Shaping an antibody Fv against a Niveispirillum plasmid stabilization protein

A single tryptophan stands out in the binding site of this plasmid stabilization protein from Niveispirillum, on a strand beside a largely nonpolar helical face. The binder is an antibody Fv. All structures and binding outcomes here are computational estimates, and none has been measured.

Target sequence: MPIAMKVVWRPAALADLSRLISHIAMDNPSAAARLSRRLRQAAENLPIFPYKGRVGAIPDTRELVTVQPYIIVYKVVPDENSLDVLRVWHAAQSRQEVD

Starting design: VH: EVQLQQSGAELVKPGSSVKISCKTSGDTNIIFEMNWVKQSHGKSLEWIGNINTFDGDTRYNQKFKGKATLTVDKSSSTAYIQLNSLTSEDSAVYYCARALGGFFLPGQDFFDYWGQGTTLTVSS VL: DIVMTQSPASLSASVGDTVTITCRASEFISSSLTWYQQKQGGSPQLLVYAADRLADAVPSRFSGSGSGTQFSLKINRLQPEDFGTYYCQHYSDSSYAFGGGTKLEIK

Computed backbone of the complex, before any changes:
């Protein structure tokens, strides 16, 4: 049985997630908890189809956009059989070069 | 940048109590768990417990239940450890350390920033 | 409770050497292992997380490896600033266990 690809949240991604959830939790703790769970589950399900995210703005990265308006920026690291979550952005941050 | 600044060294008598502070600067609008670690005489590191900076929820190493009490003051971004009924065995360096993963991702609870340490000496 | 056993307890090496430090868990911990570096007079600092991921600003001459119960930290082309004490740590929902440390000294 092949070893499942591990999902690693890098410190910057954890800080991004904590910051956005902290902001929401001040007014709506249950919405913050639901969003945190949705973002975690979306990232943890990526190993099923590691490349389903769109090609990212940063070289060698991809962007998962299934939990609007948030973007999970990640990198597949084949040599380590892992997927690294690099950042969690609000869509406005990722769009500054396109719109 | 994030910095954890601890209060200064303490010299206290057996049987007394002490309260050590750990102030966070650089990114204060973020929920995290503040962890406390004891380092006895330059060797072993022991986890004491942690406190969630949003709701004040605490977890303790069973060894330190009744010895340590963890609190936070959100308005000053300061976490505290109070140590009671001090004996010479409590003499050590005490560190605070931040973990982001414990609140959101329990399997990712590494300590990304540490305070400078506070030396506690319990002497008669 | 999970026990983390580090070896060696101390190690002497010269600048330019390659060294390997090991950490063994008493039971399966998957990749939930962190390495910290503590320079003399300083506090521990994050070096490696998730067994093999370098923290920000850590030189690529450091590498972590392992999964399950056996873990290693390798330092290539040892530099003067690399001397100090290294600790492994297992982390999980309800338990944090540190290894006993490995003191790396200049030969």
């Amino acid at each position: 049985m092949p070893i499942a690809m591990k999902v690693v949240w890098r410190p910057a991604a954890l800080a991004d997630l904590s910051r956005l959830i902290s902001h929401i939790a001040m007014d709506n703790p249950s919405a913050a908890a639901r969003l945190s769970r949705r973002l975690r589950q979306a990232a943890e399900n990526l190993p099923i189809f590691p490349y389903k995210g769109r090609v990212g703005a940063i070289p060698d990265t991809r962007e998962l956009v299934t939990v609007q308006p948030y973007i999970i920026v990640y990198k597949v690291v084949p040599d380590e059989n892992s997927l690294d979550v690099l950042r969690v952005w609000h869509a406005a941050q990722s769009r500054q070069e396109v719109d | 940048e994030v910095q954890l600044q601890q209060s200064g060294a303490e010299l206290v008598k057996p049987g007394s109590s002490v309260k050590i502070s750990c102030k966070t600067s650089g990114d204060t609008n973020i929920i995290f768990e503040m962890n406390w670690v004891k380092q006895s005489h330059g060797k072993s590191l022991e986890w004491i417990g942690n406190i969630n900076t949003f709701d004040g929820d605490t977890r303790y190493n069973q060894k330190f239940k009744g010895k340590a009490t963890l609190t936070v003051d959100k308005s000053s971004s300061t976490a505290y450890i109070q140590l009671n009924s001090l004996t010479s065995e409590d003499s050590a360096v005490y560190y605070c350390a931040r973990a982001l993963g414990g609140f959101f991702l329990p399997g990712q609870d590494f300590f990304d920033y540490w305070g400078q340490g506070t030396t506690l000496t319990v002497s008669s | 409770d999970i026990v983390m056993t580090q070896s060696p307890a101390s190690l002497s090496a010269s600048v330019g050497d390659t060294v390997t430090i090991t950490c063994r868990a008493s039971e399966f911990i998957s990749s939930s292992l962190t390495w910290y570096q503590q320079k003399q007079g300083g506090s521990p600092q994050l070096l490696v997380y998730a067994a093999d991921r370098l923290a920000d600003a850590v030189p690529s001459r450091f590498s972590g490896s392992g999964s399950g119960t056996q873990f290693s930290l390798k330092i290539n082309r040892l530099q003067p600033e690399d001397f100090g004490t290294y600790y492994c740590q297992h982390y999980s929902d309800s338990s944090y266990a540190f290894g006993g440390g490995t003191k790396l000294e200049i030969k």

Heavy and light chain residues carry the prefixes H: and L:, and unprefixed residues belong to the target. Numbering is sequential along each chain. Initially, the heavy chain covers Trp9 and the helices, while CDR-L2 meets the strands around Lys6, Val8 and Asp84. Each round mutates the best design so far and is compared with it.

If L:p.Arg53Lys is made in round 1, binding is likely to be comparable. Like the CDR-L2 arginine, lysine packs against Val8, hydrogen-bonds to Ser82 and forms a salt bridge with Asp84. It adds a bridge to Glu80 but approaches the like-charged Arg10. Either cation appears to serve, and the starting design stays.

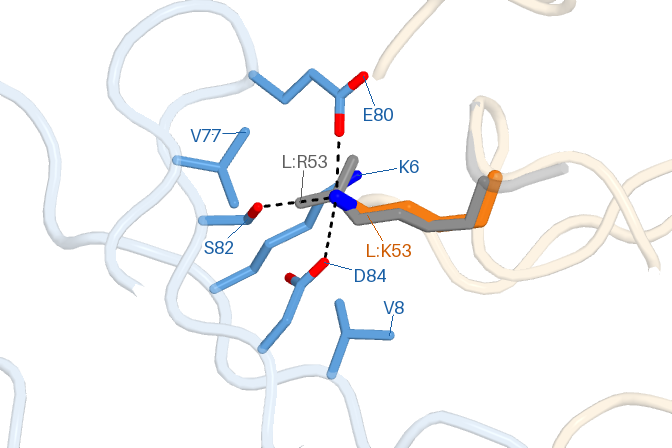
L:p.Arg53Lys near Lys6, Val8, Glu80, Ser82 and Asp84, with the old side chain gray, the new one orange and target residues blue. These views use one predicted model apiece and draw its polar contacts as dashes; the description keeps to bonds found in a majority of the models.

In round 2, H:p.Ile30Arg + L:p.Tyr49Phe is predicted to make the binder less sticky. The framework phenylalanine keeps the tyrosine's contacts with Val8, Arg10 and Pro11. In CDR-H1, arginine still touches Ala15 and Ser18 but brings positive charge close to Arg19. Repulsion is a plausible cause, although the mutations are not separated.

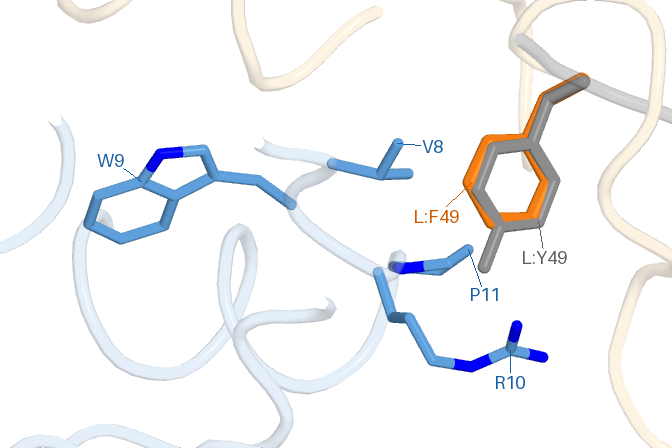
L:p.Tyr49Phe beside Val8, Trp9, Arg10 and Pro11.

Round 3, L:p.Asp52Tyr + L:p.Arg53Gln, probably gives a far worse binder. No reliable complex is modelled, so the new contacts are unknown. The original residues form salt bridges with Lys6 and Asp84, respectively, and neutral replacements can supply neither.

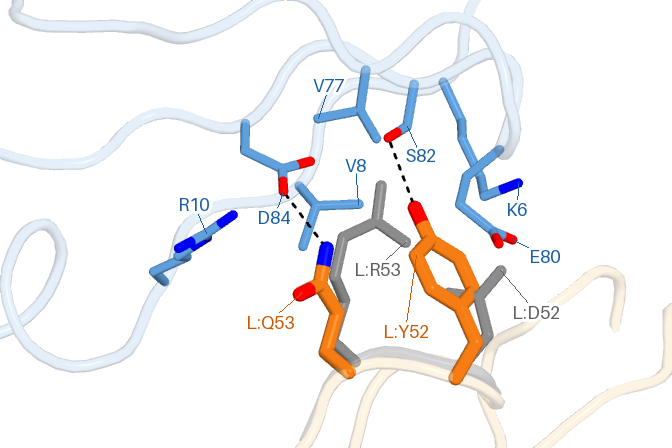
L:p.Asp52Tyr + L:p.Arg53Gln with Lys6, Val8, Glu80, Ser82 and Asp84.

The expected effect of H:p.Ile30Thr + H:p.Leu100Gln on affinity, in round 4, is severely detrimental. Again the binder's placement is uncertain. H:Ile30 rests on Ala15 and Ser18, and H:Leu100 of CDR-H3 on Leu14 and Ala15. Polar replacements presumably suit this greasy surface poorly, though their separate effects are unknown.

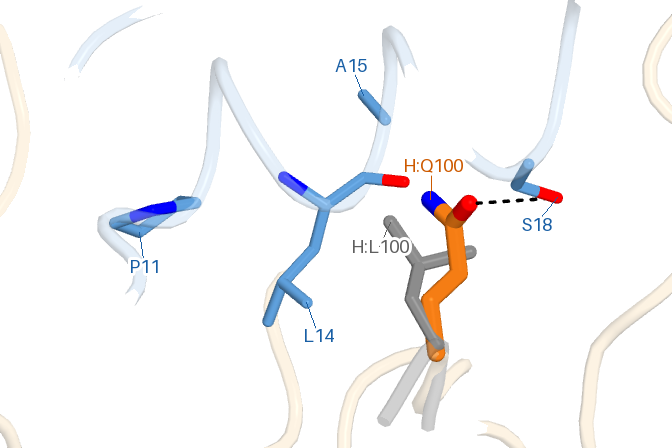
H:p.Leu100Gln with Pro11, Leu14, Ala15 and Ser18.

If H:p.Asp57Thr + H:p.Phe103Trp is introduced, as in round 5, binding is predicted to improve. Position H:57, in CDR-H2, makes no lasting contact with either side chain. In CDR-H3, the phenylalanine only grazes Ile21, whereas tryptophan packs against Leu17, Ser18, Ile21 and Ser36 and hydrogen-bonds to Ser18. The larger ring, with its NH donor, is the likelier contributor, but is not tested alone. Both mutations are carried forward.

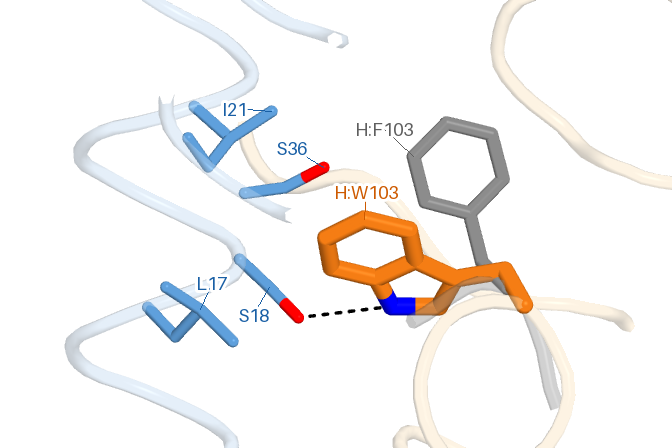
H:p.Phe103Trp among Leu17, Ser18, Ile21 and Ser36.

With H:p.Ile30Val + H:p.Phe110Leu in place in round 6, the binder is expected to fall far behind the best design so far. Valine preserves the contacts with Ser18 and Arg19, but leucine at H:110 in CDR-H3 loses the phenylalanine's hold on Pro11 and Leu14. This suggests that the ring's reach matters, although the valine may share responsibility.

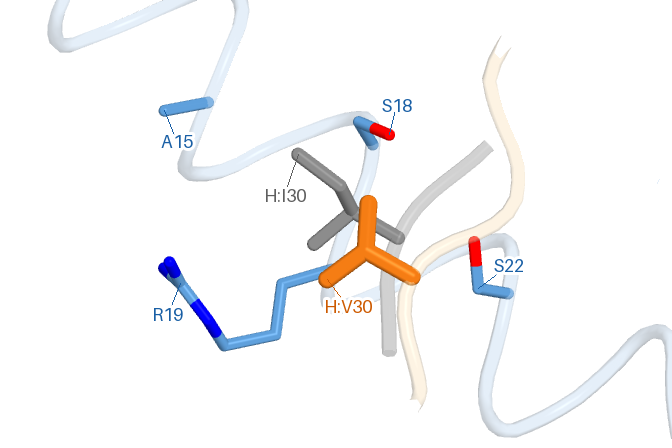
H:p.Ile30Val beside Ala15, Ser18, Arg19 and Ser22.

If H:p.Phe104Ile is made in round 7, binding is likely to be poorer. This CDR-H3 phenylalanine spans Trp9, Leu17, Ser36 and Arg40, with a backbone hydrogen bond to Arg40. Isoleucine touches only Leu17 and Ile21, and the neighboring H:Trp103 loses Leu17. A short, branched side chain seems unable to fill the same space.

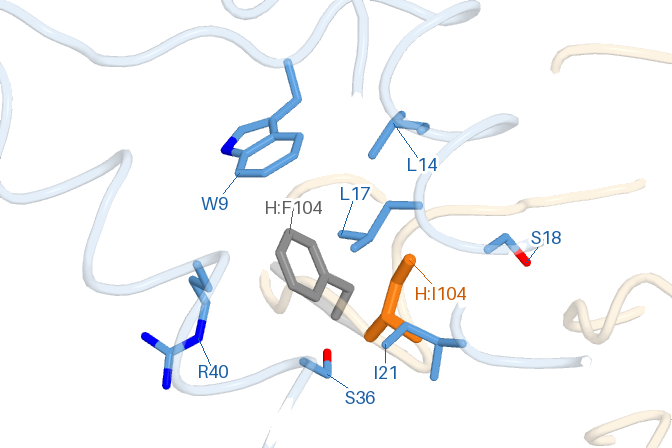
H:p.Phe104Ile among Trp9, Leu17, Ile21, Ser36 and Arg40.

In round 8, L:p.Asp52Leu renders the binder less sticky in the prediction. The salt bridge to Lys6 disappears, as does the backbone hydrogen bond between L:Ala50 and Lys6, and leucine merely brushes Glu80. The aspartate's pairing apparently outweighs any repulsion from Glu80.

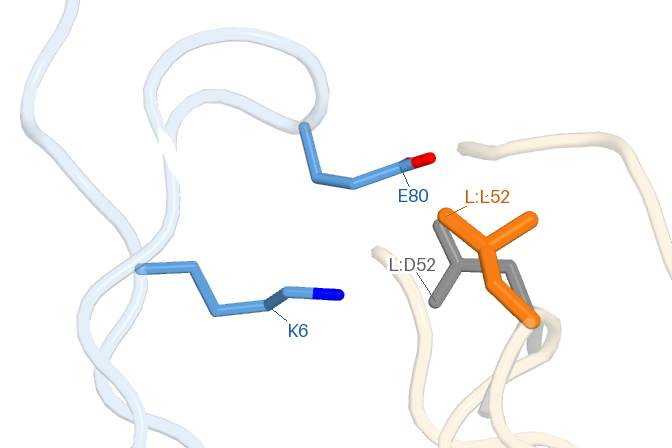
L:p.Asp52Leu near Lys6 and Glu80.

Round 9, H:p.Phe104Ile + L:p.Asp52Phe, probably yields a worse binder. Isoleucine again misses Trp9 and Arg40. The light chain phenylalanine packs against Lys6, Val8 and Glu80 but gives up the salt bridge. Since the isoleucine alone is already unfavorable, this shows only that the new packing does not rescue it.

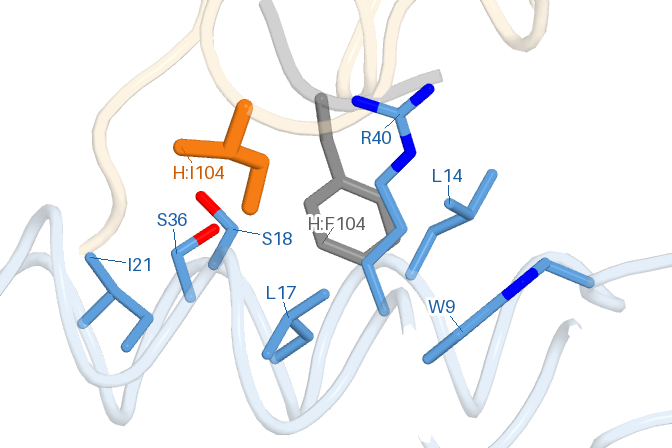
H:p.Phe104Ile with Trp9, Leu17, Ser18, Ser36 and Arg40.

For H:p.Ile31Val + H:p.Phe54Arg, in round 10, the computed effect on affinity is strongly detrimental. Valine in CDR-H1 keeps the backbone hydrogen bond to Ser18 and the contact with Ser22, but no longer reaches Ile21. Arginine in CDR-H2 gives up the phenylalanine's packing on Ala25 and scarcely meets Ser22. Both reduce nonpolar coverage of the helix, and either could be responsible.

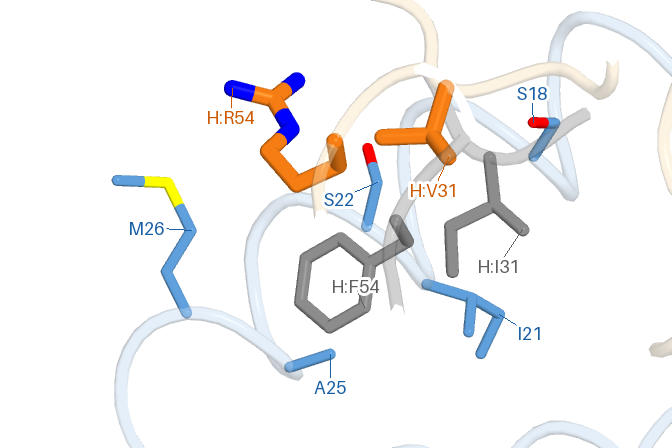
H:p.Ile31Val + H:p.Phe54Arg along Ser18, Ile21, Ser22, Ala25 and Met26.

If H:p.Phe104Tyr + L:p.Ala50Thr is introduced in round 11, binding is expected to weaken. Tyrosine leaves the phenylalanine's site for Ala33 and a backbone hydrogen bond to Ser36, while H:Trp103 shifts toward Ala25, Pro29 and Ala32. In CDR-L2, threonine loses the alanine's backbone hydrogen bond to Lys6 and only skims Val8. Either the added hydroxyl on the ring or the bulkier threonine might displace the binder.

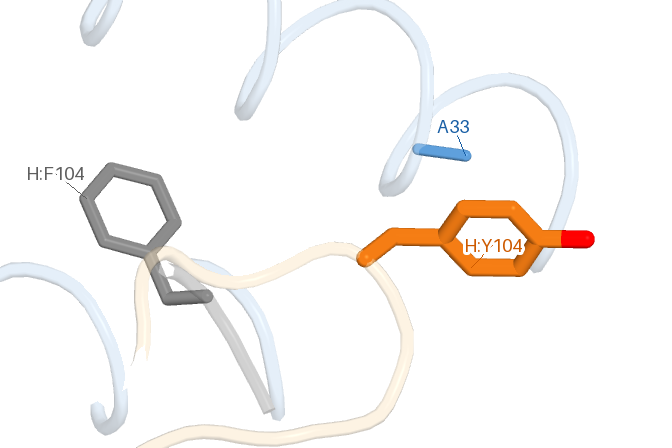
H:p.Phe104Tyr near Ala33, with the old binder superimposed on the new pose.

With H:p.Phe104Leu in place in round 12, the binder is predicted to underperform the best design so far. Leucine retains the backbone hydrogen bond to Arg40 and packs against Leu17, Ser18 and Ile21, but loses Trp9 and Ser36. Hydrophobicity alone appears insufficient without phenylalanine's shape.

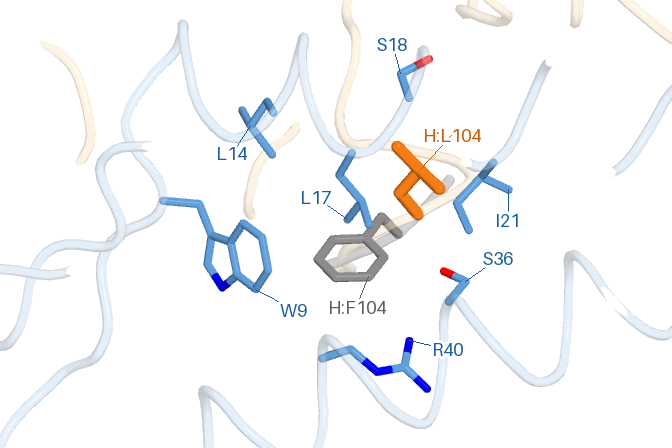
H:p.Phe104Leu among Trp9, Leu17, Ser18, Ile21, Ser36 and Arg40.

If L:p.Arg53Leu is made in round 13, binding is likely to be much poorer. Leucine still packs against Val8, but the hydrogen bond to Ser82 and the salt bridge to Asp84 are gone. Since lysine keeps both and is tolerated, this position seems to need a long side chain with a positive tip.

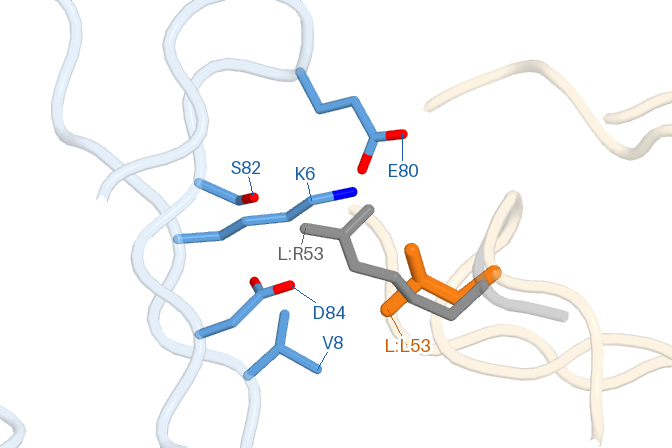
L:p.Arg53Leu near Lys6, Val8, Glu80, Ser82 and Asp84.

In round 14, L:p.Ser31Gly is predicted to make the binder stickier. The CDR-L1 serine touches Lys6, whereas glycine makes no steady contact. Elsewhere, H:Gln108 gains packing against Trp9 and H:Asn29 loses a backbone hydrogen bond to Ser22. Removing the side chain may let the binder settle differently, but the contacts offer no clear explanation. The mutation is carried forward.

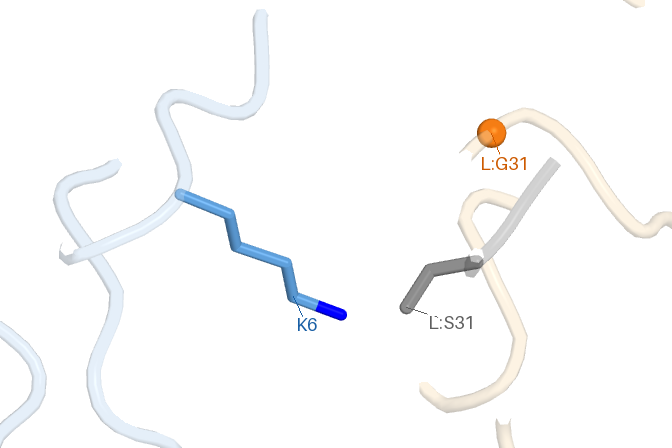
L:p.Ser31Gly beside Lys6.

Round 15 applies H:p.Phe104Leu to this updated design, and the result is probably a worse binder. Leucine reaches only Leu17 and Ser18, and H:Trp103 loses both its Leu17 contact and its hydrogen bond to Ser18. The phenylalanine may therefore also help position its neighbor.

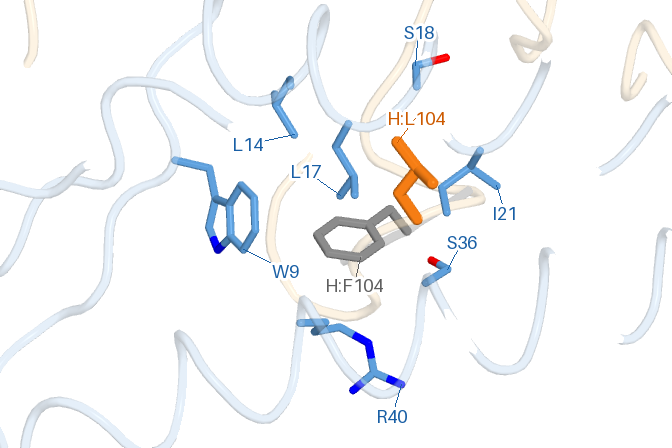
H:p.Phe104Leu with Trp9, Leu17, Ser18, Ser36 and Arg40.

In round 16, the expected effect of H:p.Leu100Lys on affinity is severely detrimental. No dependable binding pose emerges. Placing a charge where leucine covers Leu14 and Ala15 is presumably costly, in keeping with the earlier pair containing glutamine at this position.

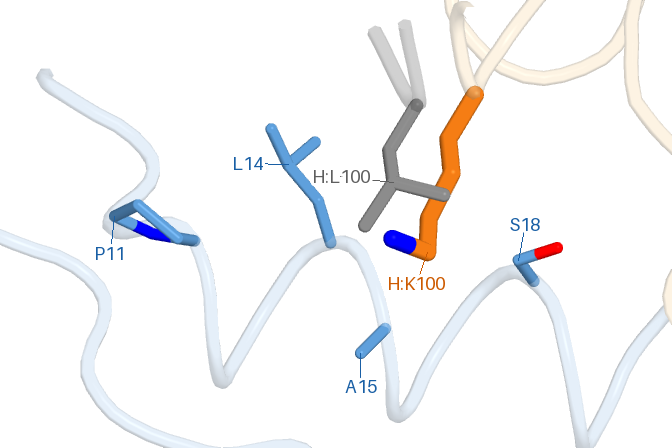
H:p.Leu100Lys with Pro11, Leu14, Ala15 and Ser18.

If H:p.Leu105Phe + H:p.Gln108Asn is introduced into CDR-H3 in round 17, binding is predicted to weaken greatly. Phenylalanine keeps Arg40 but trades Trp9 for Leu14 and Leu17. The shorter asparagine loses glutamine's hydrogen bonds to the backbone of Val7 and Trp9 and hardly touches the tryptophan. Both loosen the grip on Trp9, so neither can be singled out.

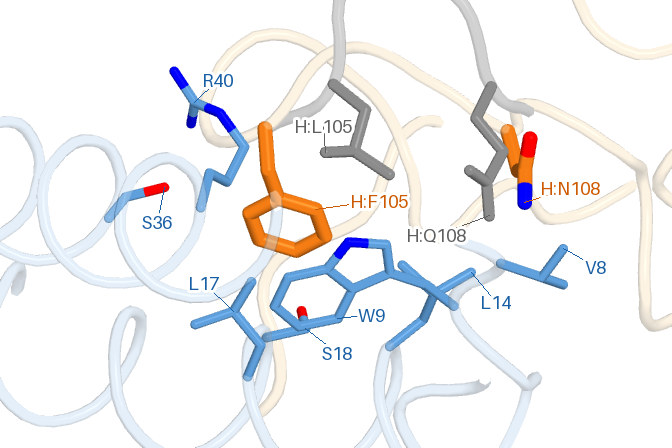
H:p.Leu105Phe + H:p.Gln108Asn near Val8, Trp9, Leu14, Leu17 and Arg40, with the old binder superimposed on the new pose.

The best design overall is that of round 14, carrying H:p.Asp57Thr + H:p.Phe103Trp + L:p.Ser31Gly. Its interface is confidently modelled, and it is predicted to bind far better than the starting design.

Final design: VH: EVQLQQSGAELVKPGSSVKISCKTSGDTNIIFEMNWVKQSHGKSLEWIGNINTFDGTTRYNQKFKGKATLTVDKSSSTAYIQLNSLTSEDSAVYYCARALGGWFLPGQDFFDYWGQGTTLTVSS VL: DIVMTQSPASLSASVGDTVTITCRASEFISGSLTWYQQKQGGSPQLLVYAADRLADAVPSRFSGSGSGTQFSLKINRLQPEDFGTYYCQHYSDSSYAFGGGTKLEIK

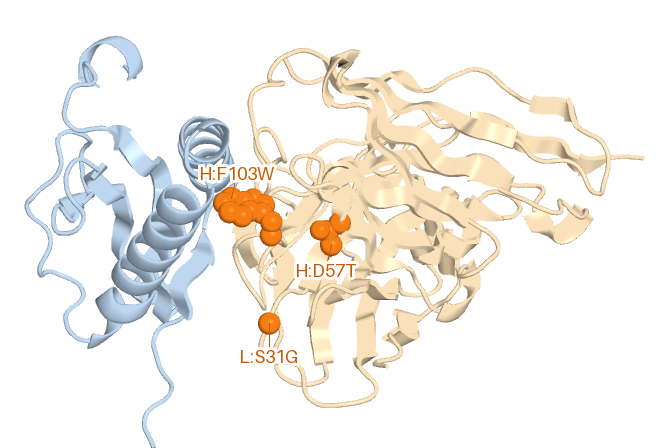
The final complex, with the target pale blue, the binder pale orange and the side chains that differ from the start as orange spheres.

Against this target, the predictions favor a closely fitted hydrophobic CDR-H3: leucine at H:100 over Leu14 and Ala15, and phenylalanine at H:104 between Trp9, Leu17, Ser36 and Arg40. Paired mutations lend less certain support to tryptophan at H:103, leucine at H:105, glutamine at H:108 and phenylalanine at H:110, and to nonpolar coverage of the helix by H:Ile30, H:Ile31 and H:Phe54. On the strands, the predictions favor complementary charges, with aspartate at L:52 facing Lys6 and arginine or lysine at L:53 facing Asp84, together with glycine at L:31. They disfavor neutralizing those charges, putting polar or charged groups on the nonpolar helical face, and replacing H:Phe104 with an aliphatic side chain.